Substitutions in a minibinder against an Hpt domain-containing protein

The target is an Hpt domain-containing protein from Enterobacterales.

Target sequence: TQRLYTESSAGDFAALAQTAHRLKGVFAMLNLVPGKQLCETLEHLIREKDATAIEKYISDIDVYVKSLL

Starting minibinder: SGKITKKVKKLLRLIKDTIKEQFKGRGVSDRMVDKFIDILERVVEEKDFDNAEEFADAFEEEVKEEVDDDSDELEIIIDFFKGLIIIIFLLFRS

Here is the predicted structure of the unmutated complex.
């Protein structure tokens, strides 16, 4: 989303990690396993500071959410 | 923006029972869940937001005006709904 992209662009990995963790909790509570797994991977990539992979997974999360409706 | 409101209502209708089940054992009544859903729908209808953070802040402000409760469980469900707002903004990114 706009928030995830903004945090990635600014290099604010702490804020991005917090957002990813929040989304993981939401997907987990809703029993949306693919979304939860994407967010778990995103959290890992943020710890590794892999900026290119971070952008890919933010896009994958966006695509997944749009597929639900 | 009418279409955005319609999609939000559809999403909330689809997940409402799951939310109620997940919070049933945590001291959050079905009535409280319905109240949060009503507040979210109202905030979406009344304002256009530039970003998810503004929407989440408006939602939380409205909840704290209407709900006189500061329990840990209330904070958990508020946090859950703020995450839903992020999902809503994902749905409307072009």
């Amino acid at each position: 989303t706009q928030r995830l992209y903004t945090e990635s662009s600014a290099g604010d990995f702490a804020a991005l990690a917090q957002t990813a963790h929040r989304l993981k909790g939401v997907f987990a509570m809703l029993n949306l396993v693919p979304g939860k797994q994407l967010c778990e991977t995103l959290e890992h990539l943020i710890r590794e500071k892999d900026a290119t992979a971070i952008e890919k997974y933010i896009s994958d999360i966006d695509v997944y959410v749009k597929s639900l409706l | 923006s009418g279409k955005i409101t319609k999609k939000v209502k559809k999403l909330l209708r689809l997940i409402k029972d799951t939310i109620k089940e997940q919070f049933k054992g945590r001291g959050v009544s079905d009535r409280m869940v319905d109240k949060f859903i009503d507040i979210l729908e109202r905030v979406v209808e009344e304002k256009d937001f530039d970003n998810a953070e503004e929407f989440a802040d408006a939602f939380e402000e409205e909840v704290k005006e209407e709900v006189d409760d500061d329990s840990d469980e209330l904070e958990i469900i508020i946090d859950f709904f703020k995450g839903l707002i992020i999902i809503i903004f994902l749905l409307f990114r072009s």

Every structure and outcome described here is a computer prediction, and none was measured at the bench.

Round 1. I87V shortens a side chain in the binder's fourth helix, where Ile87 rests against the target's Val26 and Phe27. The design ranks about level with the parent sequence, the best design so far, so the substitution is dropped. Valine only grazes the target's Leu23, Val26 and Val65. It is still branched and hydrophobic, which may be why the looser fit is tolerated.

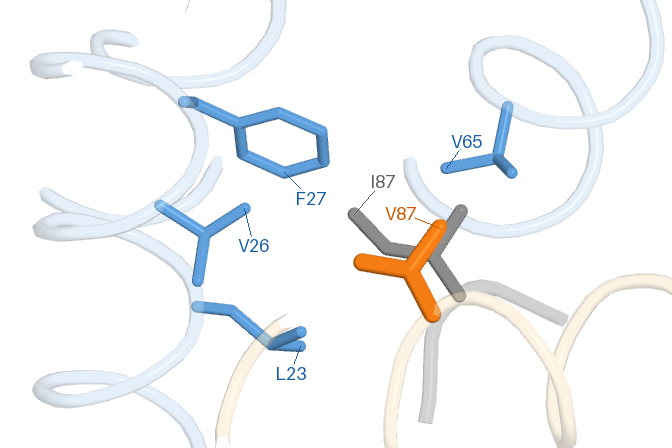
I87V near the target's Leu23, Val26, Phe27 and Val65, with the old side chain in gray, the new one in orange and target residues in blue. Only one of the repeated predictions is pictured each time, with dashes for its possible hydrogen bonds; only those that persist from model to model count as bonds in the text.

Round 2. F23V removes an aromatic ring from the binder's first helix, where Phe23 lies against the target's Met29. Predicted binding is essentially unchanged, and Phe23 stays. Valine hardly reaches Met29, and the binder's Leu90 loses contact with the target's Val65. The contacts do not explain why these losses cost so little.

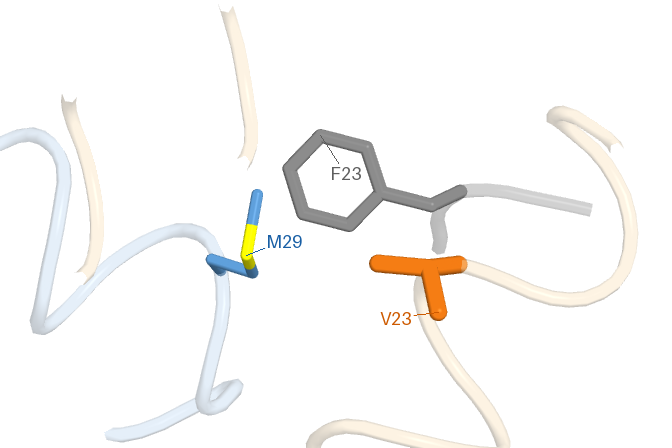
F23V beside the target's Met29.

Round 3. R93H replaces the binder's Arg93, near the end of helix 4, which hydrogen-bonds to the target's Tyr5, forms a salt bridge with Asp62 and sits close to the like-charged Lys66. The modelled interaction holds steady, and the parent sequence stands. Histidine merely brushes the target's Gln2, while the binder's Lys82 settles against the target's Arg22. Relief from charge repulsion may offset the lost polar bonds.

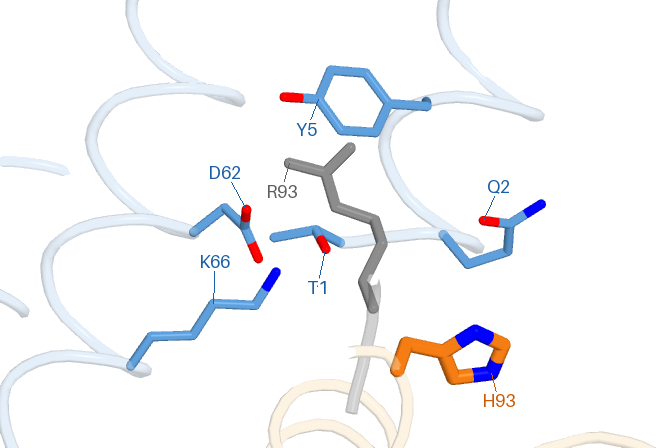
R93H with the target's Gln2, Tyr5, Asp62 and Lys66.

Round 4. K82L takes a positive charge off binder helix 4, where Lys82 makes only glancing contact with the target's Arg22. The ranking scarcely moves, so lysine is retained. Leucine touches Arg22 just as lightly, suggesting that neither side chain contributes much here.

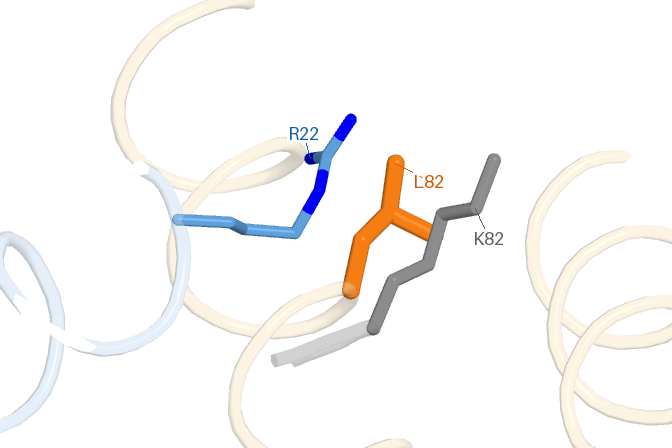
K82L next to the target's Arg22.

Round 5. L91K puts a charged residue in place of the binder's Leu91, which makes hydrophobic contact from helix 4 with the target's Val65 and Leu69. This design is predicted to bind far better and becomes the parent sequence. Lys91 still lies against Val65 and now hydrogen-bonds to the backbone of the target's Val65 and Leu68. Elsewhere, the binder's Leu11, Lys82 and Ile86 gain contact with the target's Leu69, Arg22 and Arg3, respectively. A target helix ends here, and helix ends leave backbone carbonyls without their usual partners. Lysine probably suits the spot because its amino group can cap them while its hydrocarbon stem preserves some packing.

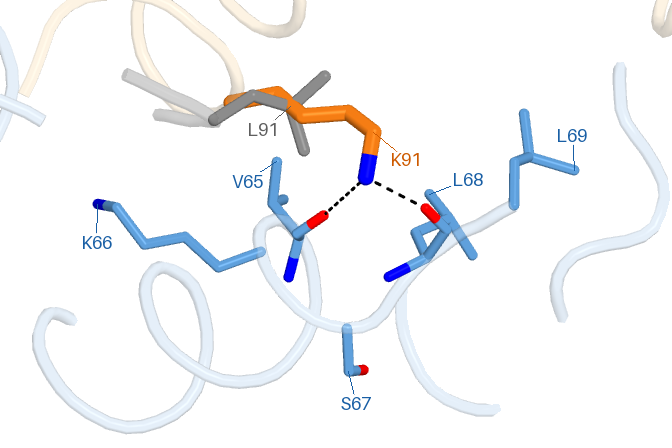
L91K beside the target's Val65, Lys66, Leu68 and Leu69.

Round 6. L90I swaps the neighboring helix 4 residue for its isomer. The binder's Leu90 touches the target's Val65 and hydrogen-bonds through its backbone to Lys66. The modelled interaction gets stronger, and Ile90 joins Lys91 in the parent sequence. Isoleucine nestles against the target's Gln2, Asp62 and Val65. The binder's Glu53 gains a salt bridge to the target's Arg3, though it also nears the like-charged Glu7, and the binder's Ser94 loses a hydrogen bond to Lys66. Since the two isomers are equal in size, the gain likely comes from shape, with the earlier branch point fitting this surface more closely.

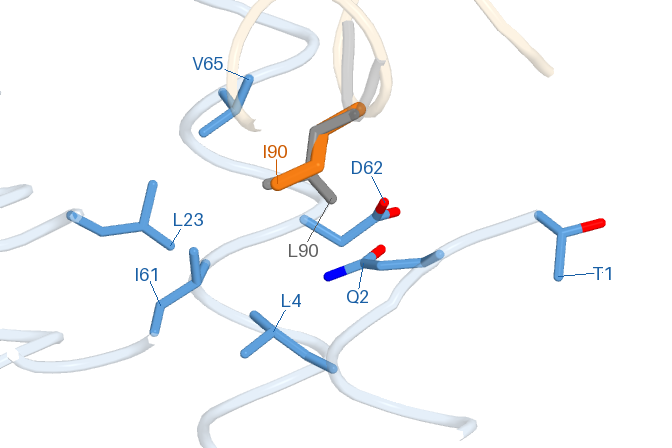
L90I among the target's Gln2, Asp62 and Val65.

Round 7. D79E lengthens an acidic side chain in binder helix 4. Asp79 holds the target's Arg22 through a salt bridge and a backbone hydrogen bond. The result ranks alongside the parent sequence and is not carried forward. Glutamate keeps the salt bridge but not the hydrogen bond, and the binder's Gln22 lets go of the backbone of the target's Met29. The flexible arginine seems able to pair with an acid of either length.

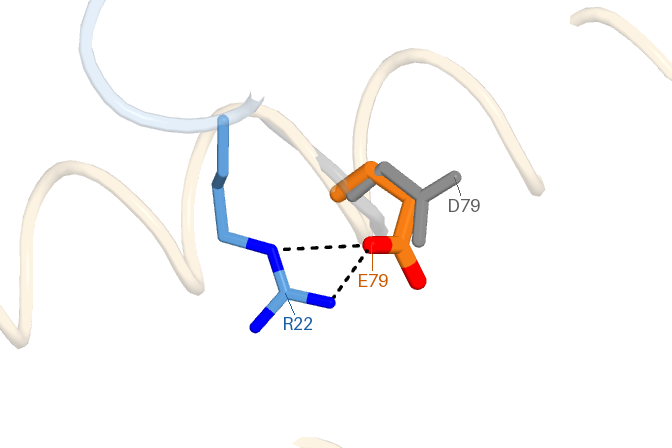
D79E opposite the target's Arg22.

Round 8. L14K introduces a lysine into binder helix 1, where Leu14 has no lasting contact with the target. No real change in binding is predicted, and leucine remains. Lys14 hydrogen-bonds to the backbone of the target's Leu69, and the binder's Ser94 regains its bond to the target's Lys66, but the binder's Glu53 parts from the target's Arg3. These changes may cancel, and an exposed hydrogen bond often adds little because water competes for it.

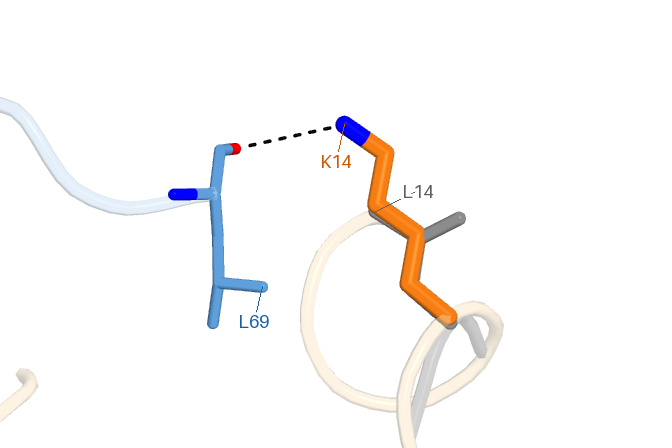
L14K near the target's Leu69.

Round 9. G83N adds a side chain to binder helix 4 at Gly83, which skims the target's Arg22, Leu23 and Val26. The design ranks lower, so glycine is kept. Asparagine presses against Arg22, while the binder loses both the Gln22 hydrogen bond to the target's Met29 backbone and the Glu53 salt bridge to the target's Arg3. Glycine probably lets the helix lie close to the target, whereas a larger, polar residue nudges it out of place.

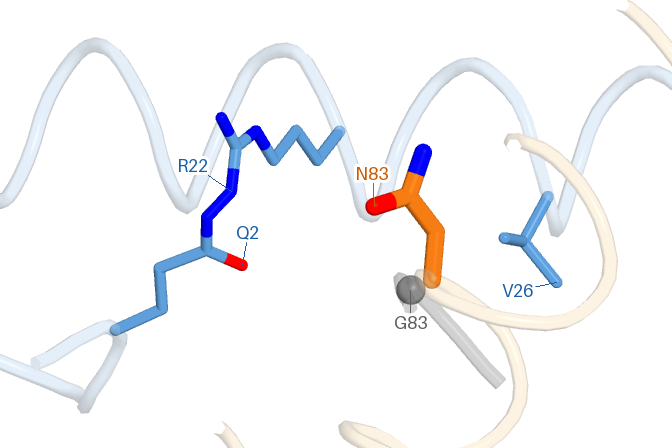
G83N with the target's Gln2, Arg22 and Val26.

Round 10. F80L trades an aromatic residue for an aliphatic one in binder helix 4, where Phe80 covers the target's Val26, Met29 and Leu30. Predicted binding gets worse, and the substitution is discarded. Leucine contacts the target's Gly25, Val26 and Met29 but misses Leu30. The binder's Ile19 picks up Met29, yet its Asp79 and Lys91 lose hydrogen bonds to the target's Arg22 and Val65, respectively. The broad ring appears to span this hydrophobic patch in a way that leucine cannot.

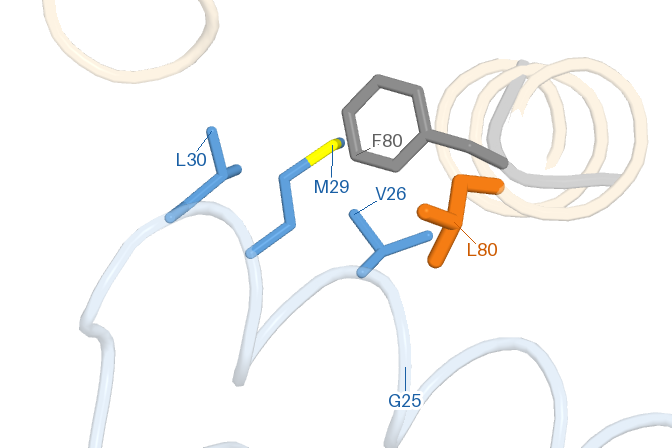
F80L over the target's Gly25, Val26, Met29 and Leu30.

Round 11. L11M places a more flexible side chain in binder helix 1, where Leu11 leans on the target's Leu69. The modelled interaction is about as strong as before, so the parent sequence is unchanged. Methionine keeps the Leu69 contact, although the binder's Glu53 loosens against the target's Arg3 and its Lys91 drops the bond to the target's Val65 backbone. Either hydrophobic residue seems adequate for covering Leu69.

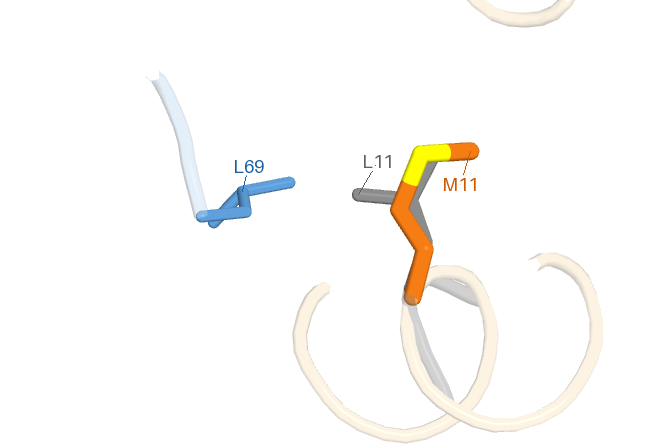
L11M against the target's Leu69.

Round 12. A56M enlarges Ala56 in binder helix 3, a residue with no consistent target contact. The design ranks higher, and Met56 enters the parent sequence. Methionine only just reaches the target's Arg3. The binder's Ser94 recovers its hydrogen bond to the target's Lys66, and like charges move apart: binder Glu53 from target Glu7, and binder Lys82 from target Arg22. So light a direct contact hardly explains the gain, which may instead come from a small adjustment in how the binder sits.

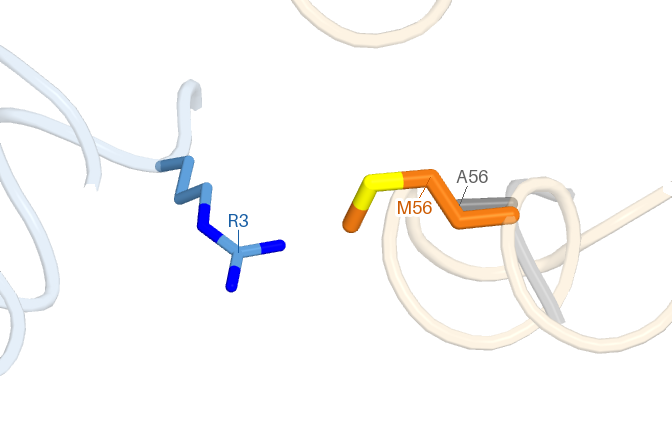
A56M near the target's Arg3.

Round 13. E53Q neutralizes Glu53 in binder helix 3, which in the current parent sequence is only faintly in touch with the target's Arg3. The two designs are predicted to bind about equally, and glutamate stays. Glutamine hydrogen-bonds to Arg3, so a negative charge seems unnecessary at this edge of the interface.

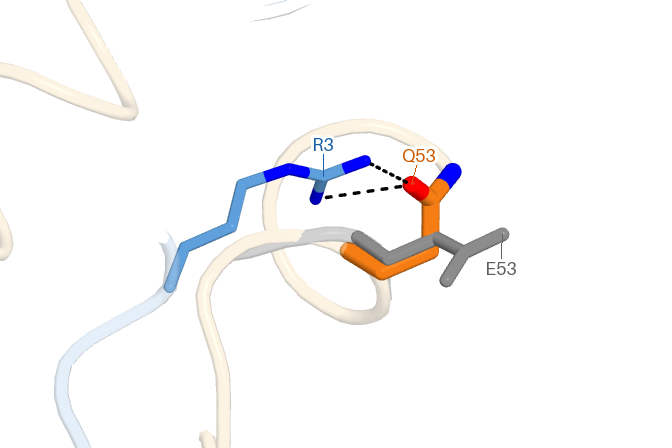
E53Q beside the target's Arg3.

Round 14. E61A trims the binder's Glu61, a helix 3 residue that makes no stable contact with the target. The ranking stays much the same, and the substitution is left behind. Alanine does not engage the target either, as expected for a position away from the interface.

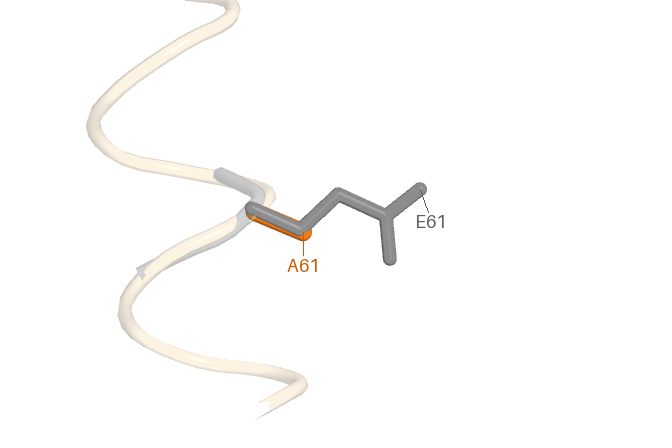
E61A, with no target residue close enough to be drawn.

Round 15. I19V removes a methyl group from the binder's Ile19, which sits in helix 1 and brushes the target's Leu30. Predicted binding neither rises nor falls appreciably, so isoleucine is retained. Valine makes the same faint contact, suggesting that the extra methyl does little for the interface.

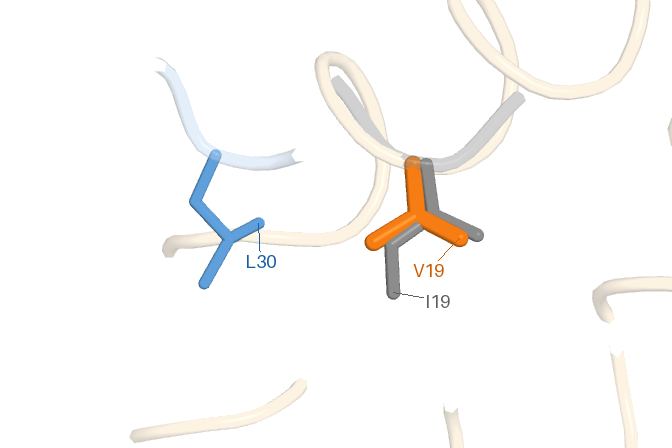
I19V near the target's Leu30.

Round 16. F80E puts an acid in place of the binder's Phe80, the helix 4 ring lying across the target's Val26, Met29 and Leu30. The modelled interaction gets far weaker, and Phe80 stays. Glutamate makes only marginal contact with the target's Gly25, Val26 and Met29. The binder's Ile19 closes in on Met29 and Leu30, but its Ile86 and Ser94 lose the target's Arg3 and Lys66, respectively. The likely cost is twofold: the ring's packing is gone, and a charge faces a nonpolar surface with nothing to pair with.

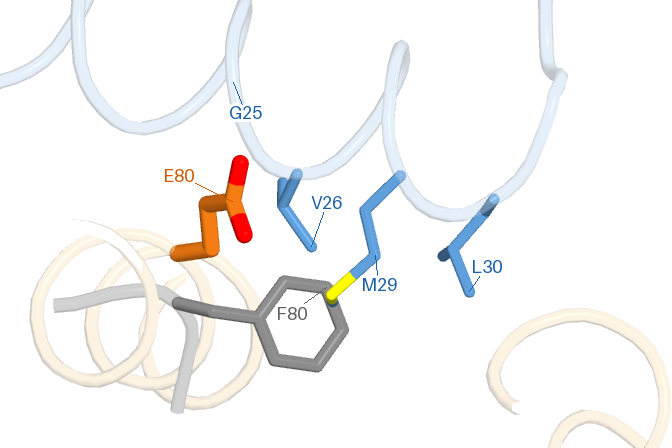
F80E over the target's Gly25, Val26, Met29 and Leu30.

Round 17. F23L substitutes leucine for the binder's Phe23, the helix 1 ring next to the target's Met29. This design is predicted to bind worse and is set aside. Leucine still contacts Met29, but the binder's Ile86, Ile90 and Ser94 lose the target's Arg3, Gln2 and Lys66, respectively. Size alone cannot be the reason, since the smaller valine was tolerated in round 2, albeit in an earlier parent sequence. The binder may shift as a whole, though the local contacts do not show why.

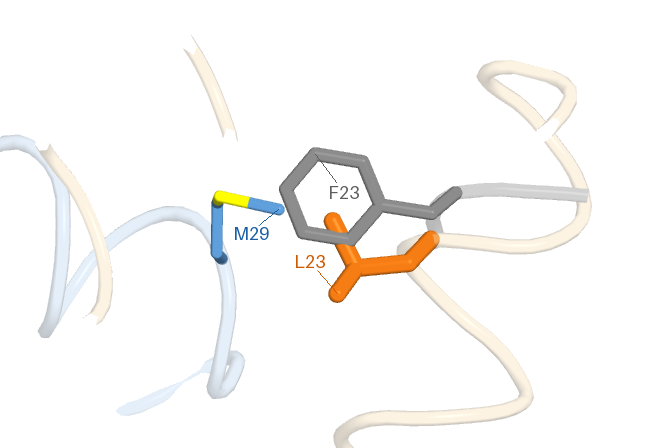
F23L beside the target's Met29.

Round 18. F80V places a small, branched residue at binder position 80, where phenylalanine meets the target's Val26, Met29 and Leu30. It ranks below the parent sequence, which is kept. Valine holds on to Met29 alone. The binder's Ile19 gains contact with Met29 and its Asp79 with the target's Arg22, but its Phe23, Ile86 and Ile90 all lose contacts. Together with the leucine and glutamate results, this suggests that the patch needs a side chain that is both nonpolar and large.

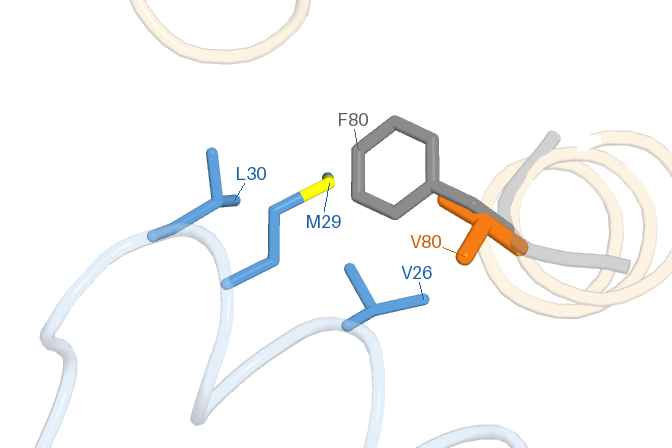
F80V over the target's Val26, Met29 and Leu30.

The best design overall carries A56M/L90I/L91K. It is predicted to bind far better than the starting minibinder, and its interface is modelled with confidence.

Final sequence: SGKITKKVKKLLRLIKDTIKEQFKGRGVSDRMVDKFIDILERVVEEKDFDNAEEFMDAFEEEVKEEVDDDSDELEIIIDFFKGLIIIIFIKFRS

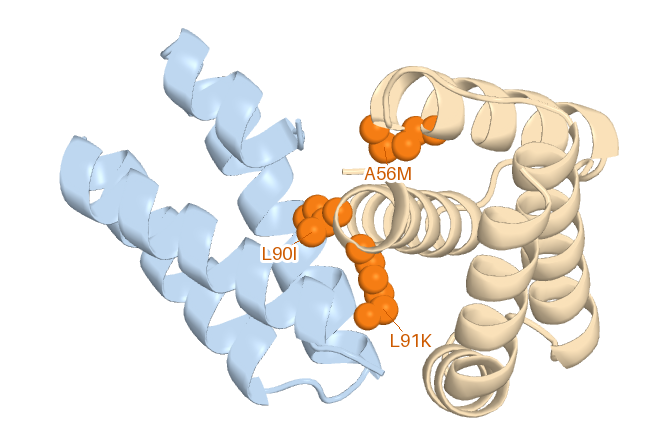
The final complex, with the target in pale blue, the binder in pale orange and the side chains that differ from the start as orange spheres.

Against this target, the predictions favor a binder that covers the hydrophobic patch of Val26, Met29 and Leu30. Binder position 80 does best with the large ring of phenylalanine, supported from helix 1 by Ile15, Thr18, Gln22 and Phe23. Along binder helix 4, the favored arrangement has an acid at 79 facing the target's Arg22, glycine at 83, and hydrophobic residues at 86 and 87 against the target's Leu23 and its neighbors.

Near the target's C-terminus, the predictions favor isoleucine at binder position 90 beside the target's Val65 and, above all, lysine at 91 to reach the backbone carbonyls at the helix end. Methionine at binder position 56 also helps, perhaps indirectly. They disfavor smaller side chains at 80 and especially an acid there, asparagine at 83 and leucine at 23. Extra hydrogen bonds at the rim, such as those from binder positions 14 and 53, bring no predicted gain by themselves.